A minibinder against the protein component of ribonuclease P

The target was the protein component of ribonuclease P from Candidatus Magasanikbacteria, part of the enzyme that trims the 5′ ends of precursor tRNAs.

Target sequence: MLAREYRISADKDIKRILKLGKRQSVPECSVYMMPNSVGHTRVCVVVASGVSKRAIVRNRLKRQAREVLRAAIFDGRLNRALDVVVMIRAASATITDEQRVGFYKKLFERCHILSS

The starting binder was a helical protein of 93 residues: NKEEAKKELIKLIRILNRAYIFWDPPNSERMIRSISRSVKALARKGISQELGKLFEELKKAREEGNKDKALDILYKLIQEVMDLIEEIEEEMQ

Structure prediction before any mutation:
């Protein structure tokens, strides 16, 4: 879906962003952001431990978040070249797919990842 | 000590990341005050003259209303703090 250049793949980079990045949160997910040296925005979506034991559920949650992030990247609405890690939290599994996508959009708009 | 310095550097990098992501002329004075407090705390511990130099450049860029320059300097500040954290972690093993 996203080309590899737009994905954060190194575990060291993901851990650094989770430790040092600027966090914005709602009960359903957290967004961690840091500037990068690559020159364009890269993204990673992770599911927090304990959200679901079912891979189908975890994969659906990841896919939905990635789809919203992809739209933001290709719409050209990202303000800065950032490394962005989205941590999906347990509350996201207790709402409908439509509600969840809405919460991702609101949070990404607050983070200036997606313009309103 | 090195643990206290590391804690202060982590605090500073989070402040700098917020400033970089959300830089806006109306709120830039508040961001400058937060950065200033942290840079002064690190100076008292003898940490990096380069942070002080870059911070003075940031203040000048803000006064000039030069958003692009301010963002470039914030990026340099973040890199310097990351380098300092890494250096301290190597010394602590």
């Amino acid at each position: 879906m996203l080309a590899r250049e737009y994905r954060i793949s190194a575990d060291k980079d993901i851990k650094r962003i989770l430790k040092l990045g600027k966090r914005q949160s709602v009960p359903e997910c957290s967004v961690y952001m840091m500037p990068n040296s690559v020159g364009h925005t890269r993204v990673c979506v992770v599911v927090a431990s304990g959200v679901s034991k079912r891979a189908i559920v975890r994969n659906r949650l990841k896919r939905q978040a990635r789809e919203v992030l992809r739209a933001a990247i290709f719409d050209g609405r990202l303000n800065r070249a950032l490394d962005v890690v989205v941590m999906i939290r347990a509350a996201s599994a207790t709402i409908t797919d439509e509600q969840r996508v809405g919460f991702y959009k609101k949070l990404f708009e607050r983070c200036h990842i997606l313009s309103s | 000590n090195k643990e206290e310095a590391k804690k202060e550097l982590i605090k500073l990098i989070r402040i700098l990341n917020r400033a970089y992501i959300f830089w806006d002329p109306p709120n830039s004075e508040r961001m400058i005050r937060s950065i200033s407090r942290s840079v002064k705390a690190l100076a008292r511990k003898g940490i990096s003259q380069e942070l002080g130099k870059l911070f003075e450049e940031l203040k000048k860029a803000r006064e000039e209303g030069n958003k692009d320059k301010a963002l470039d300097i914030l990026y340099k500040l973040i890199q310097e703090v990351m380098d300092l954290i890494e250096e301290i972690e190597e010394e602590m093993q």

The site spanned helix, strand and loop. Nonpolar target residues, including L20, M33, M34, P35 and L82, lay among the basic R16, K19, K22 and R80, and the binder met them with its helices 1 and 4. Structures and effects on binding were all computed, and none was measured. Each variant was made from the incumbent, the best design up to that point, and compared with it.

1. R18->Q + I21->Y + F22->M + L71->I scored far below the starting design. In helix 1, binder R18, I21 and F22 had surrounded target K22, with I21 also reaching target M33 and L82, while L71 in helix 4 lay against target R80. The variant could not be placed reliably. A tyrosine may have been too bulky for position 21, but no swap could be singled out.

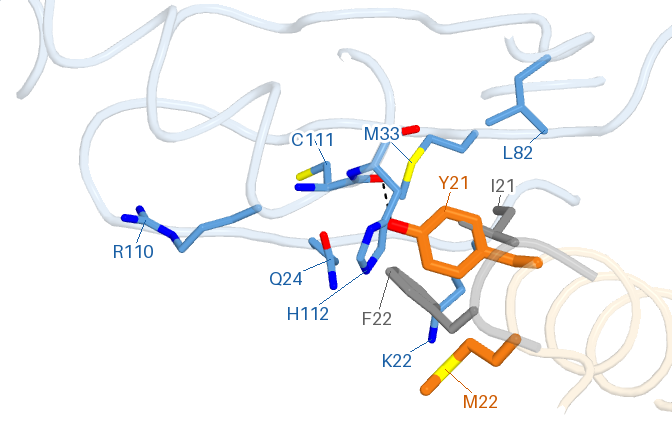
I21->Y and F22->M near target K22, M33, L82 and H112, with old side chains gray, new ones orange and target residues blue. These views use one predicted model apiece and draw its polar contacts as dashes; the text goes by what most predictions agree on, which may be fewer bonds.

2. R14->M + N17->W + I21->L + F22->Y ranked worse than the start. Binder R14 and N17 had formed hydrogen bonds to the target backbone at K19 and L20. Methionine cannot donate such a bond, and tryptophan is much larger than asparagine. These were plausible costs, though the pose was too uncertain to separate them from the swaps at 21 and 22.

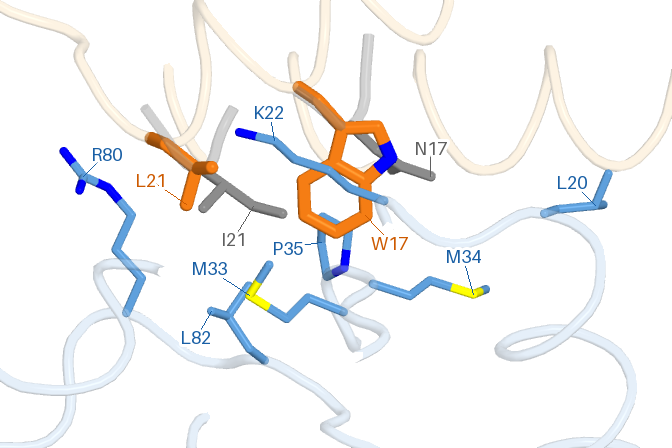
N17->W and I21->L beside target L20, K22, M33, M34 and L82.

3. I13->L + R18->Q + F22->N + L71->R was predicted to bind far more weakly. Binder I13 had rested against target L20, and F22 against target K22, C111 and H112. No dependable pose emerged. An arginine in place of L71 would have faced target R80, so repulsion may have contributed.

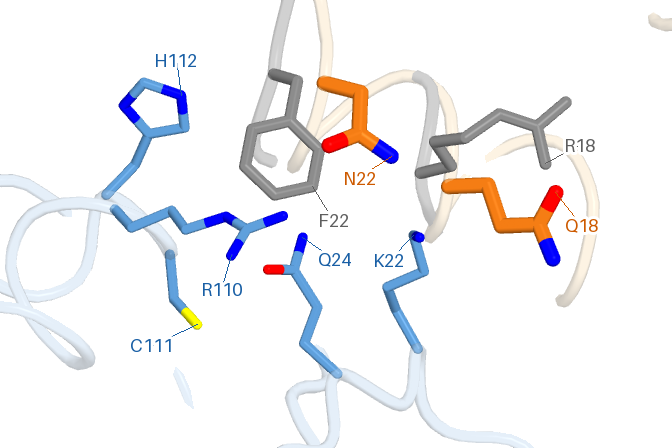
F22->N and R18->Q with target K22, C111 and H112.

4. Y20->V scored level with the start and was not kept. The tyrosine in helix 1 had touched target P35, R80 and L82, and valine kept P35 and R80. Elsewhere, binder N17 reached target P35, M82 reached target L20, and Y75 formed a hydrogen bond to the backbone of target A81. The ring appeared dispensable, perhaps because these contacts compensated.

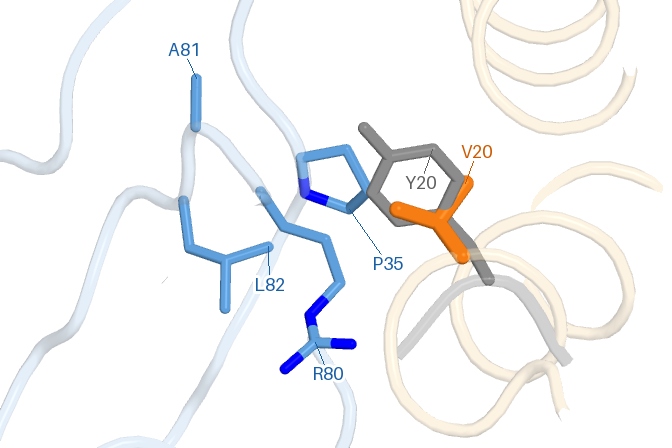
Y20->V among target P35, R80, A81 and L82.

5. K67->R left predicted affinity about the same and was set aside. The lysine in helix 4 had no lasting contact with the target. Arginine came near target R80, a pairing of like charges that offered no attraction and showed no clear cost.

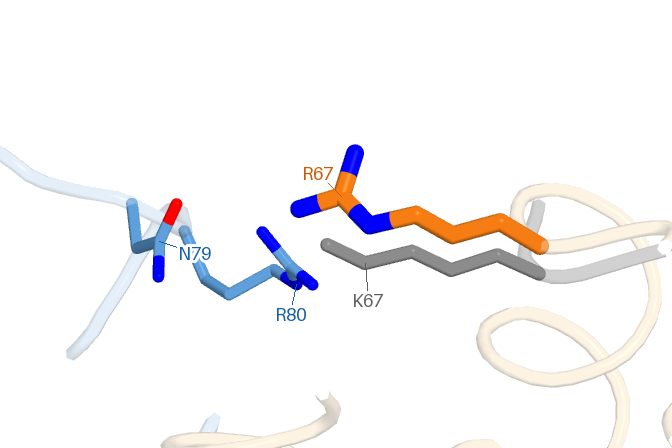
K67->R near target N79 and R80.

6. R18->K + I21->M + Y75->D ranked far worse, and its placement was unresolved. The lysine kept a positive charge where binder R18 had met target K22, and methionine replaced the branched I21 with a flexible chain. Aspartate put a charge where Y75 of helix 4 had covered target P35 and N36. Any of these could have mattered.

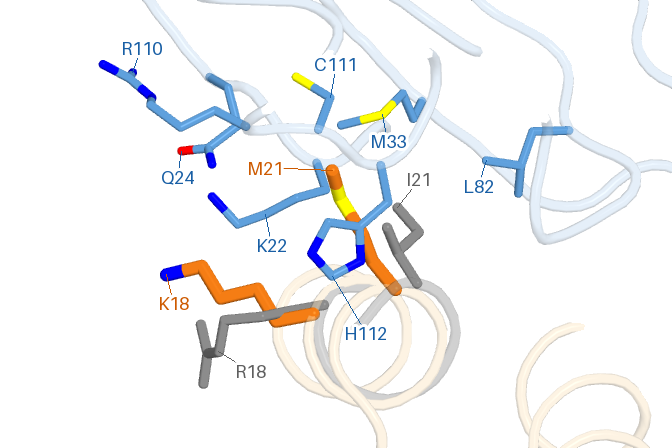
I21->M and R18->K, laid onto the earlier design's pose, near target K22, M33 and L82.

7. I10->E + I13->V + R14->F scored below the start. Both binder isoleucines had touched target L20, and the swaps made one charged and the other smaller. Phenylalanine could not reproduce the hydrogen bond from binder R14 to the target K19 backbone. A poorer fit to this helical stretch seemed likely, although the new contacts could not be established.

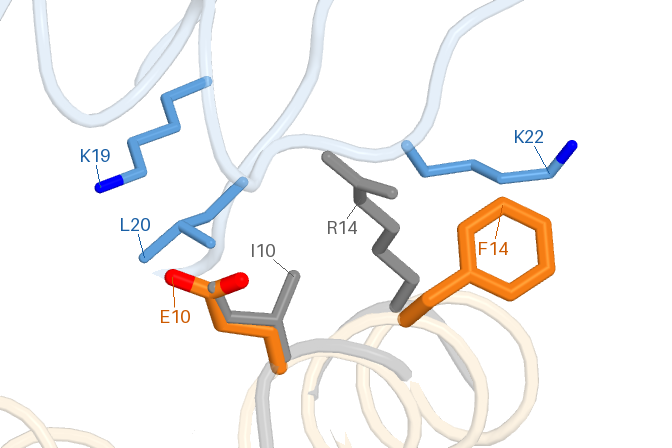
R14->F and I10->E next to target K19, L20 and K22.

8. N17->Y + F22->E + N27->R + K40->A had lower predicted affinity. Binder N17 had bonded to the target L20 backbone and touched target M34, in a space that may not have suited a large ring. Glutamate replaced the aromatic group beside target K22, while binder positions 27 and 40, in helix 2, had been outside the interface. With the pose in doubt, the cause remained open.

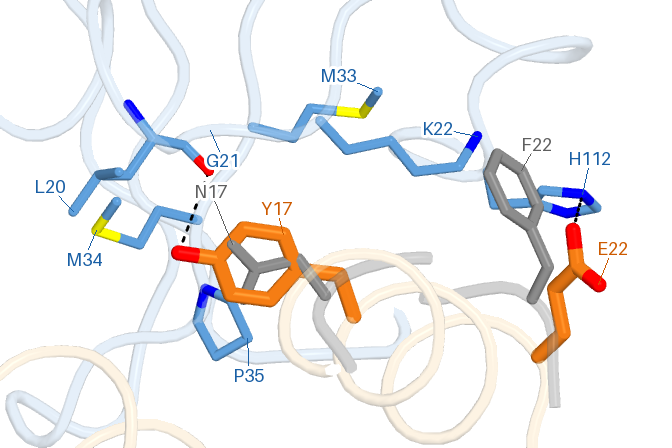
N17->Y and F22->E with target L20, K22, M34 and H112.

9. I13->V + R14->Y + F22->W + I78->Q also ranked worse and gave no trustworthy pose. The swaps shortened the side chain against target L20, removed the arginine bonded to the target K19 backbone, and enlarged the ring by target H112. In helix 4, polar glutamine replaced the isoleucine against target P35. Several supports may have weakened together.

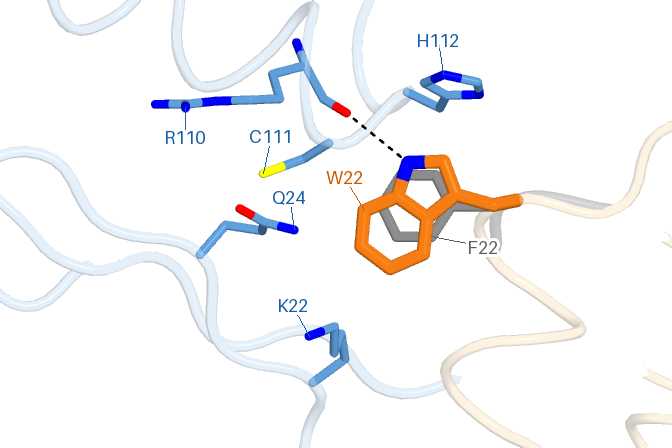
F22->W near target K22, C111 and H112.

10. R18->S scored above the start and became the incumbent. Serine still touched target K22, and binder I21 gained a backbone hydrogen bond with target H112. Removing a long, positive side chain from beside a lysine probably eased crowding or repulsion. Glutamine and lysine had been tried here only alongside other swaps, so size and charge could not be told apart.

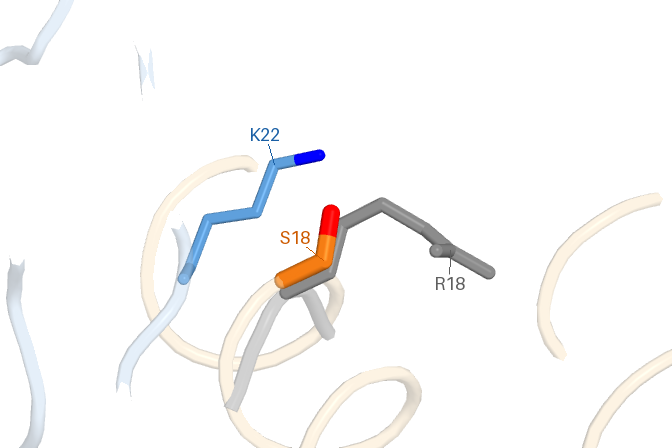
R18->S beside target K22.

11. Y20->V + Y75->T + M82->V was predicted to bind far more tightly, and all three swaps were carried forward. Binder T75 gave up the contacts with target P35 and N36, and V82, like the methionine, only grazed target R16 and M34. Binder V20 kept target P35 and R80. Target N79 now formed backbone hydrogen bonds with binder V20 and I21 and a further hydrogen bond with K67, while binder D68 gained a backbone hydrogen bond with target R80. Smaller side chains may have let the binder settle against this target loop. Since Y20->V alone had been neutral, the gain probably required at least one of the other swaps.

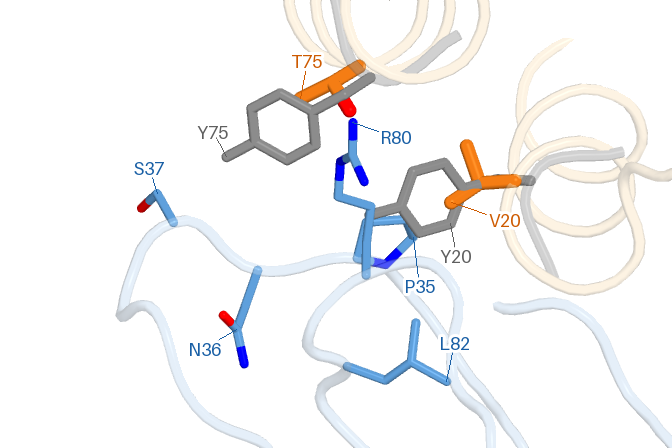
Y20->V and Y75->T around target P35, N36, R80 and L82.

12. F22->Y + R30->G + D68->S scored far below the new incumbent. Binder Y22 touched target K22 and H112 and formed a hydrogen bond to target Q24. However, S68 lost the aspartate's salt bridge and backbone hydrogen bond with target R80, and binder V20 lost its bond to target N79. The loosened hold on this loop was a likely cause, and glycine may also have destabilized helix 2 away from the interface.

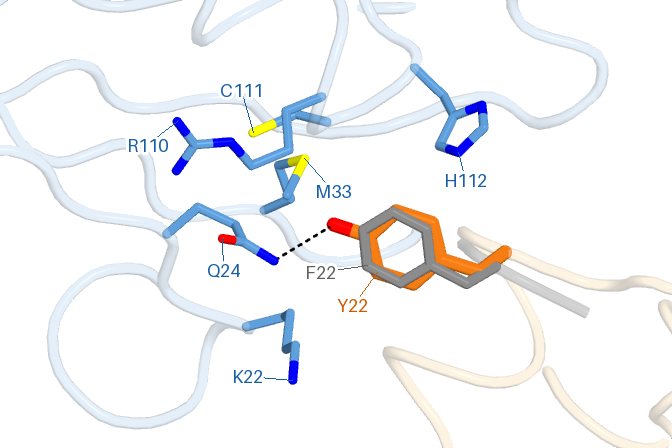
F22->Y with target K22, Q24, C111 and H112.

13. I21->L + V82->T + E86->R + E89->Q ranked far worse. Binder E86 and E89, in helix 4, had formed salt bridges with target R16 and K19, and the swaps reversed one charge and erased the other. Leucine also reshaped the side chain lying against target K22, M33 and L82. Either change could have hurt, but no convincing pose was available to decide.

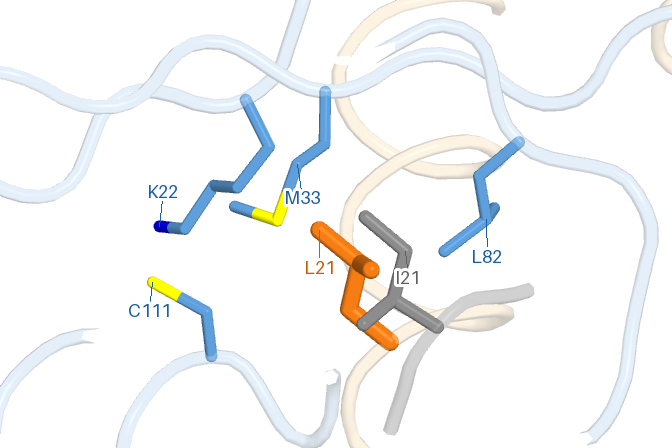
I21->L among target K22, M33, L82 and C111.

14. I13->P + D68->N + E86->Q had far lower predicted affinity. Binder P13 kept target L20 but lost M34, and proline tends to distort a helix. The two amides resembled the acids in shape but lacked their charge: N68 merely brushed target R80, and Q86 let go of target R16. The lost salt bridges and a strained helix 1 could both have contributed.

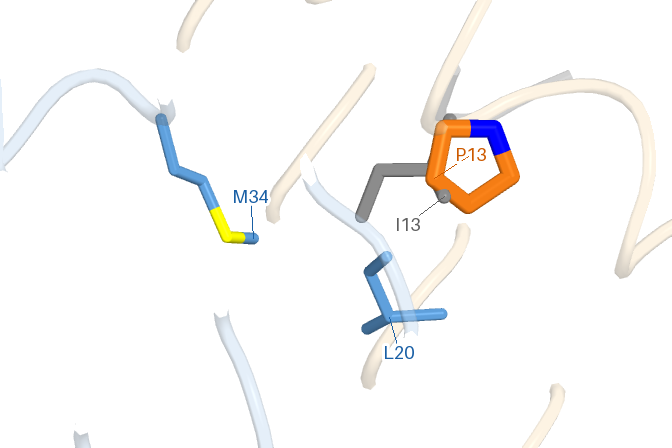
I13->P against target L20 and M34.

15. R14->Q + F22->E + N27->R + I47->V ranked better and became the incumbent. Binder Q14 formed hydrogen bonds to the target backbone at L20 and G21, replacing the arginine's bond at K19. Binder E22 made a salt bridge with target K22 and still touched H112, while S18 gained a hydrogen bond to that same lysine. R27 and the loop residue V47 stayed clear of the target. Less positive charge on helix 1 plausibly suited the basic site, though neither of its swaps was tested alone. F22->E and N27->R had also appeared in variant 8, so any benefit evidently depended on the accompanying residues.

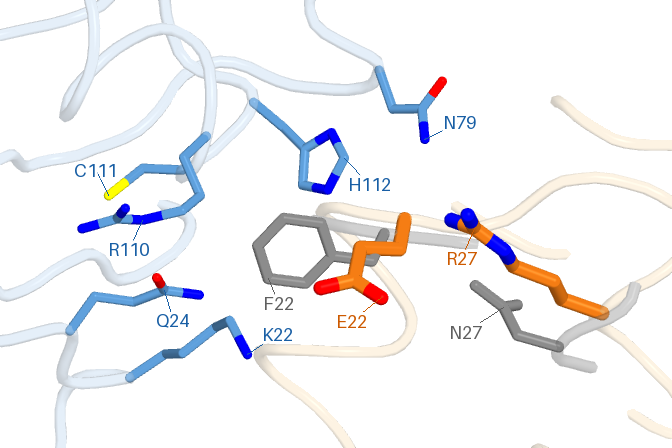
F22->E and N27->R, shown with target K22, N79 and H112.

16. S38->H + K60->R + D68->S was predicted to bind more weakly. Binder positions 38 and 60, in helices 2 and 3, engaged the target neither before nor after. Serine again gave up the bonds with target R80, and binder V20 and I21 lost their backbone hydrogen bonds with target N79. Together with variants 12 and 14, this suggested that D68 helped anchor the binder to that loop.

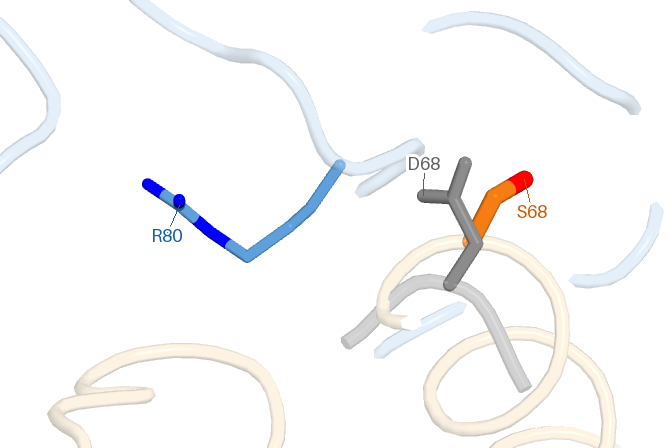
D68->S opposite target R80.

17. N17->Q scored about even with the incumbent and was not adopted. The longer amide kept the hydrogen bond to the target L20 backbone and the contact with P35, and also reached target G21 and M34. Binder I85, meanwhile, lost touch with target L20. Either amide apparently served, and the added reach brought no net gain.

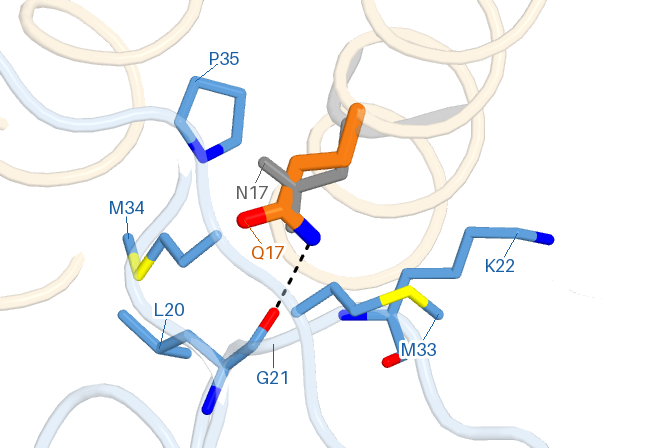
N17->Q amid target L20, G21, M34 and P35.

18. E4->G + I10->K + S28->A scored below the incumbent. Binder K10 lay more fully against target L20 than the isoleucine had, and positions 4 and 28 made no contact. Binder Q14 lost its bond to target G21, and the backbone bond of V20 shifted from target N79 to R80. Added positive charge near target K19, or a glycine in helix 1, may have been responsible, but the contacts gave no clear answer.

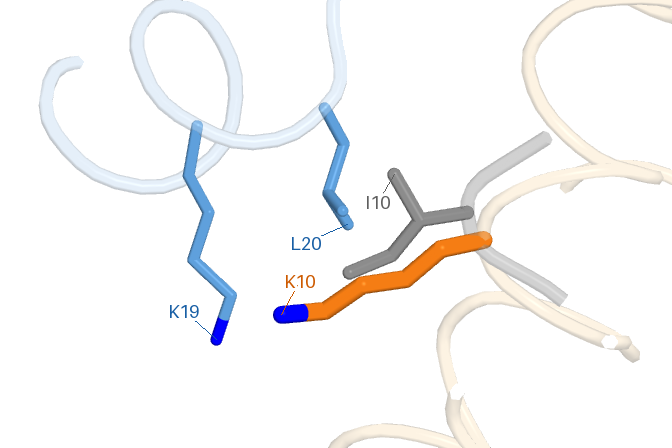
I10->K near target K19 and L20.

19. E22->M + L71->K + E89->G ranked far worse. Binder M22 still touched target H112 but lost the salt bridge with K22, and G89 lost the one with target K19. Where binder L71 had nestled against target N79 and R80, lysine set a positive charge beside the arginine, and the backbone bonds from binder V20 and I21 to target N79 disappeared. Every swap made the binder more positive, which probably suited this site poorly.

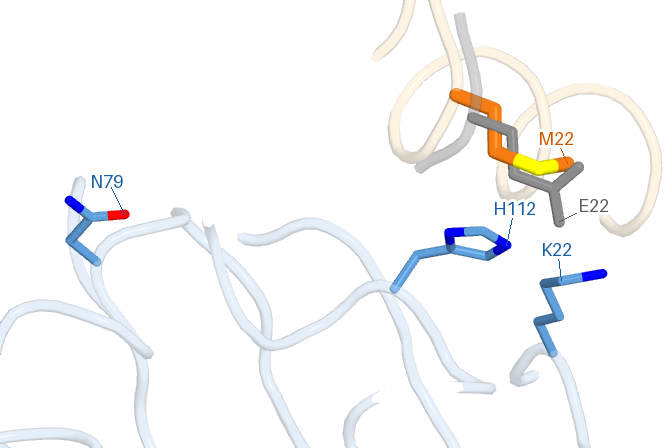
E22->M with target K22, N79 and H112.

The best design overall was variant 15, which ranked far better than the start and had a confidently predicted interface. It carried R14->Q + R18->S + Y20->V + F22->E + N27->R + I47->V + Y75->T + M82->V.

Final sequence: NKEEAKKELIKLIQILNSAVIEWDPPRSERMIRSISRSVKALARKGVSQELGKLFEELKKAREEGNKDKALDILTKLIQEVVDLIEEIEEEMQ

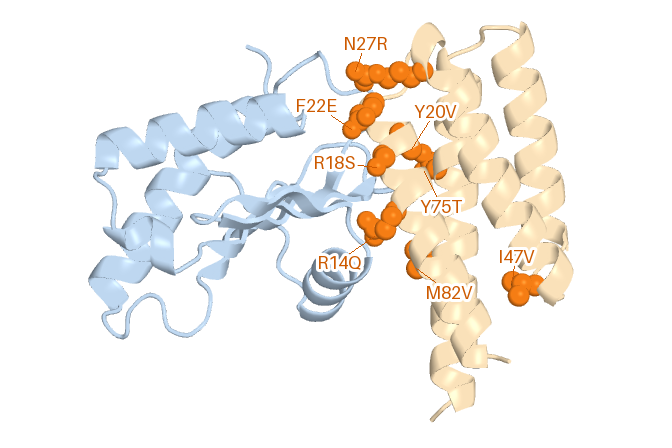
The whole final complex, with the target pale blue, the binder pale orange and the side chains that differ from the start as orange spheres.

The predictions favored a compact nonpolar center. Binder I21 lay against target K22, M33, L82 and H112, with I13 and I85 against target L20, V20 and I78 against target P35, and L71 against the N79–R80 loop. Smaller side chains at binder positions 20, 75 and 82 were favored as a set, and accompanied new hydrogen bonds to that loop.

Around this center, the predictions favored acids facing the target's basic residues: binder E22 opposite K22, D68 and D72 opposite R80, E86 opposite R16, and E89 opposite K19. Binder amides at 14 and 17 satisfied the target backbone around L20, and a small serine at 18 suited target K22.

The changes to avoid were removing those acids, adding positive charge at binder positions 10, 71 or 86, replacing I21, putting large rings at 14 or 17, and introducing proline or glycine into the helices. These cautions all came from combined swaps, so they were less certain than the predicted preference for serine over arginine at 18, the only gain traced to a single change.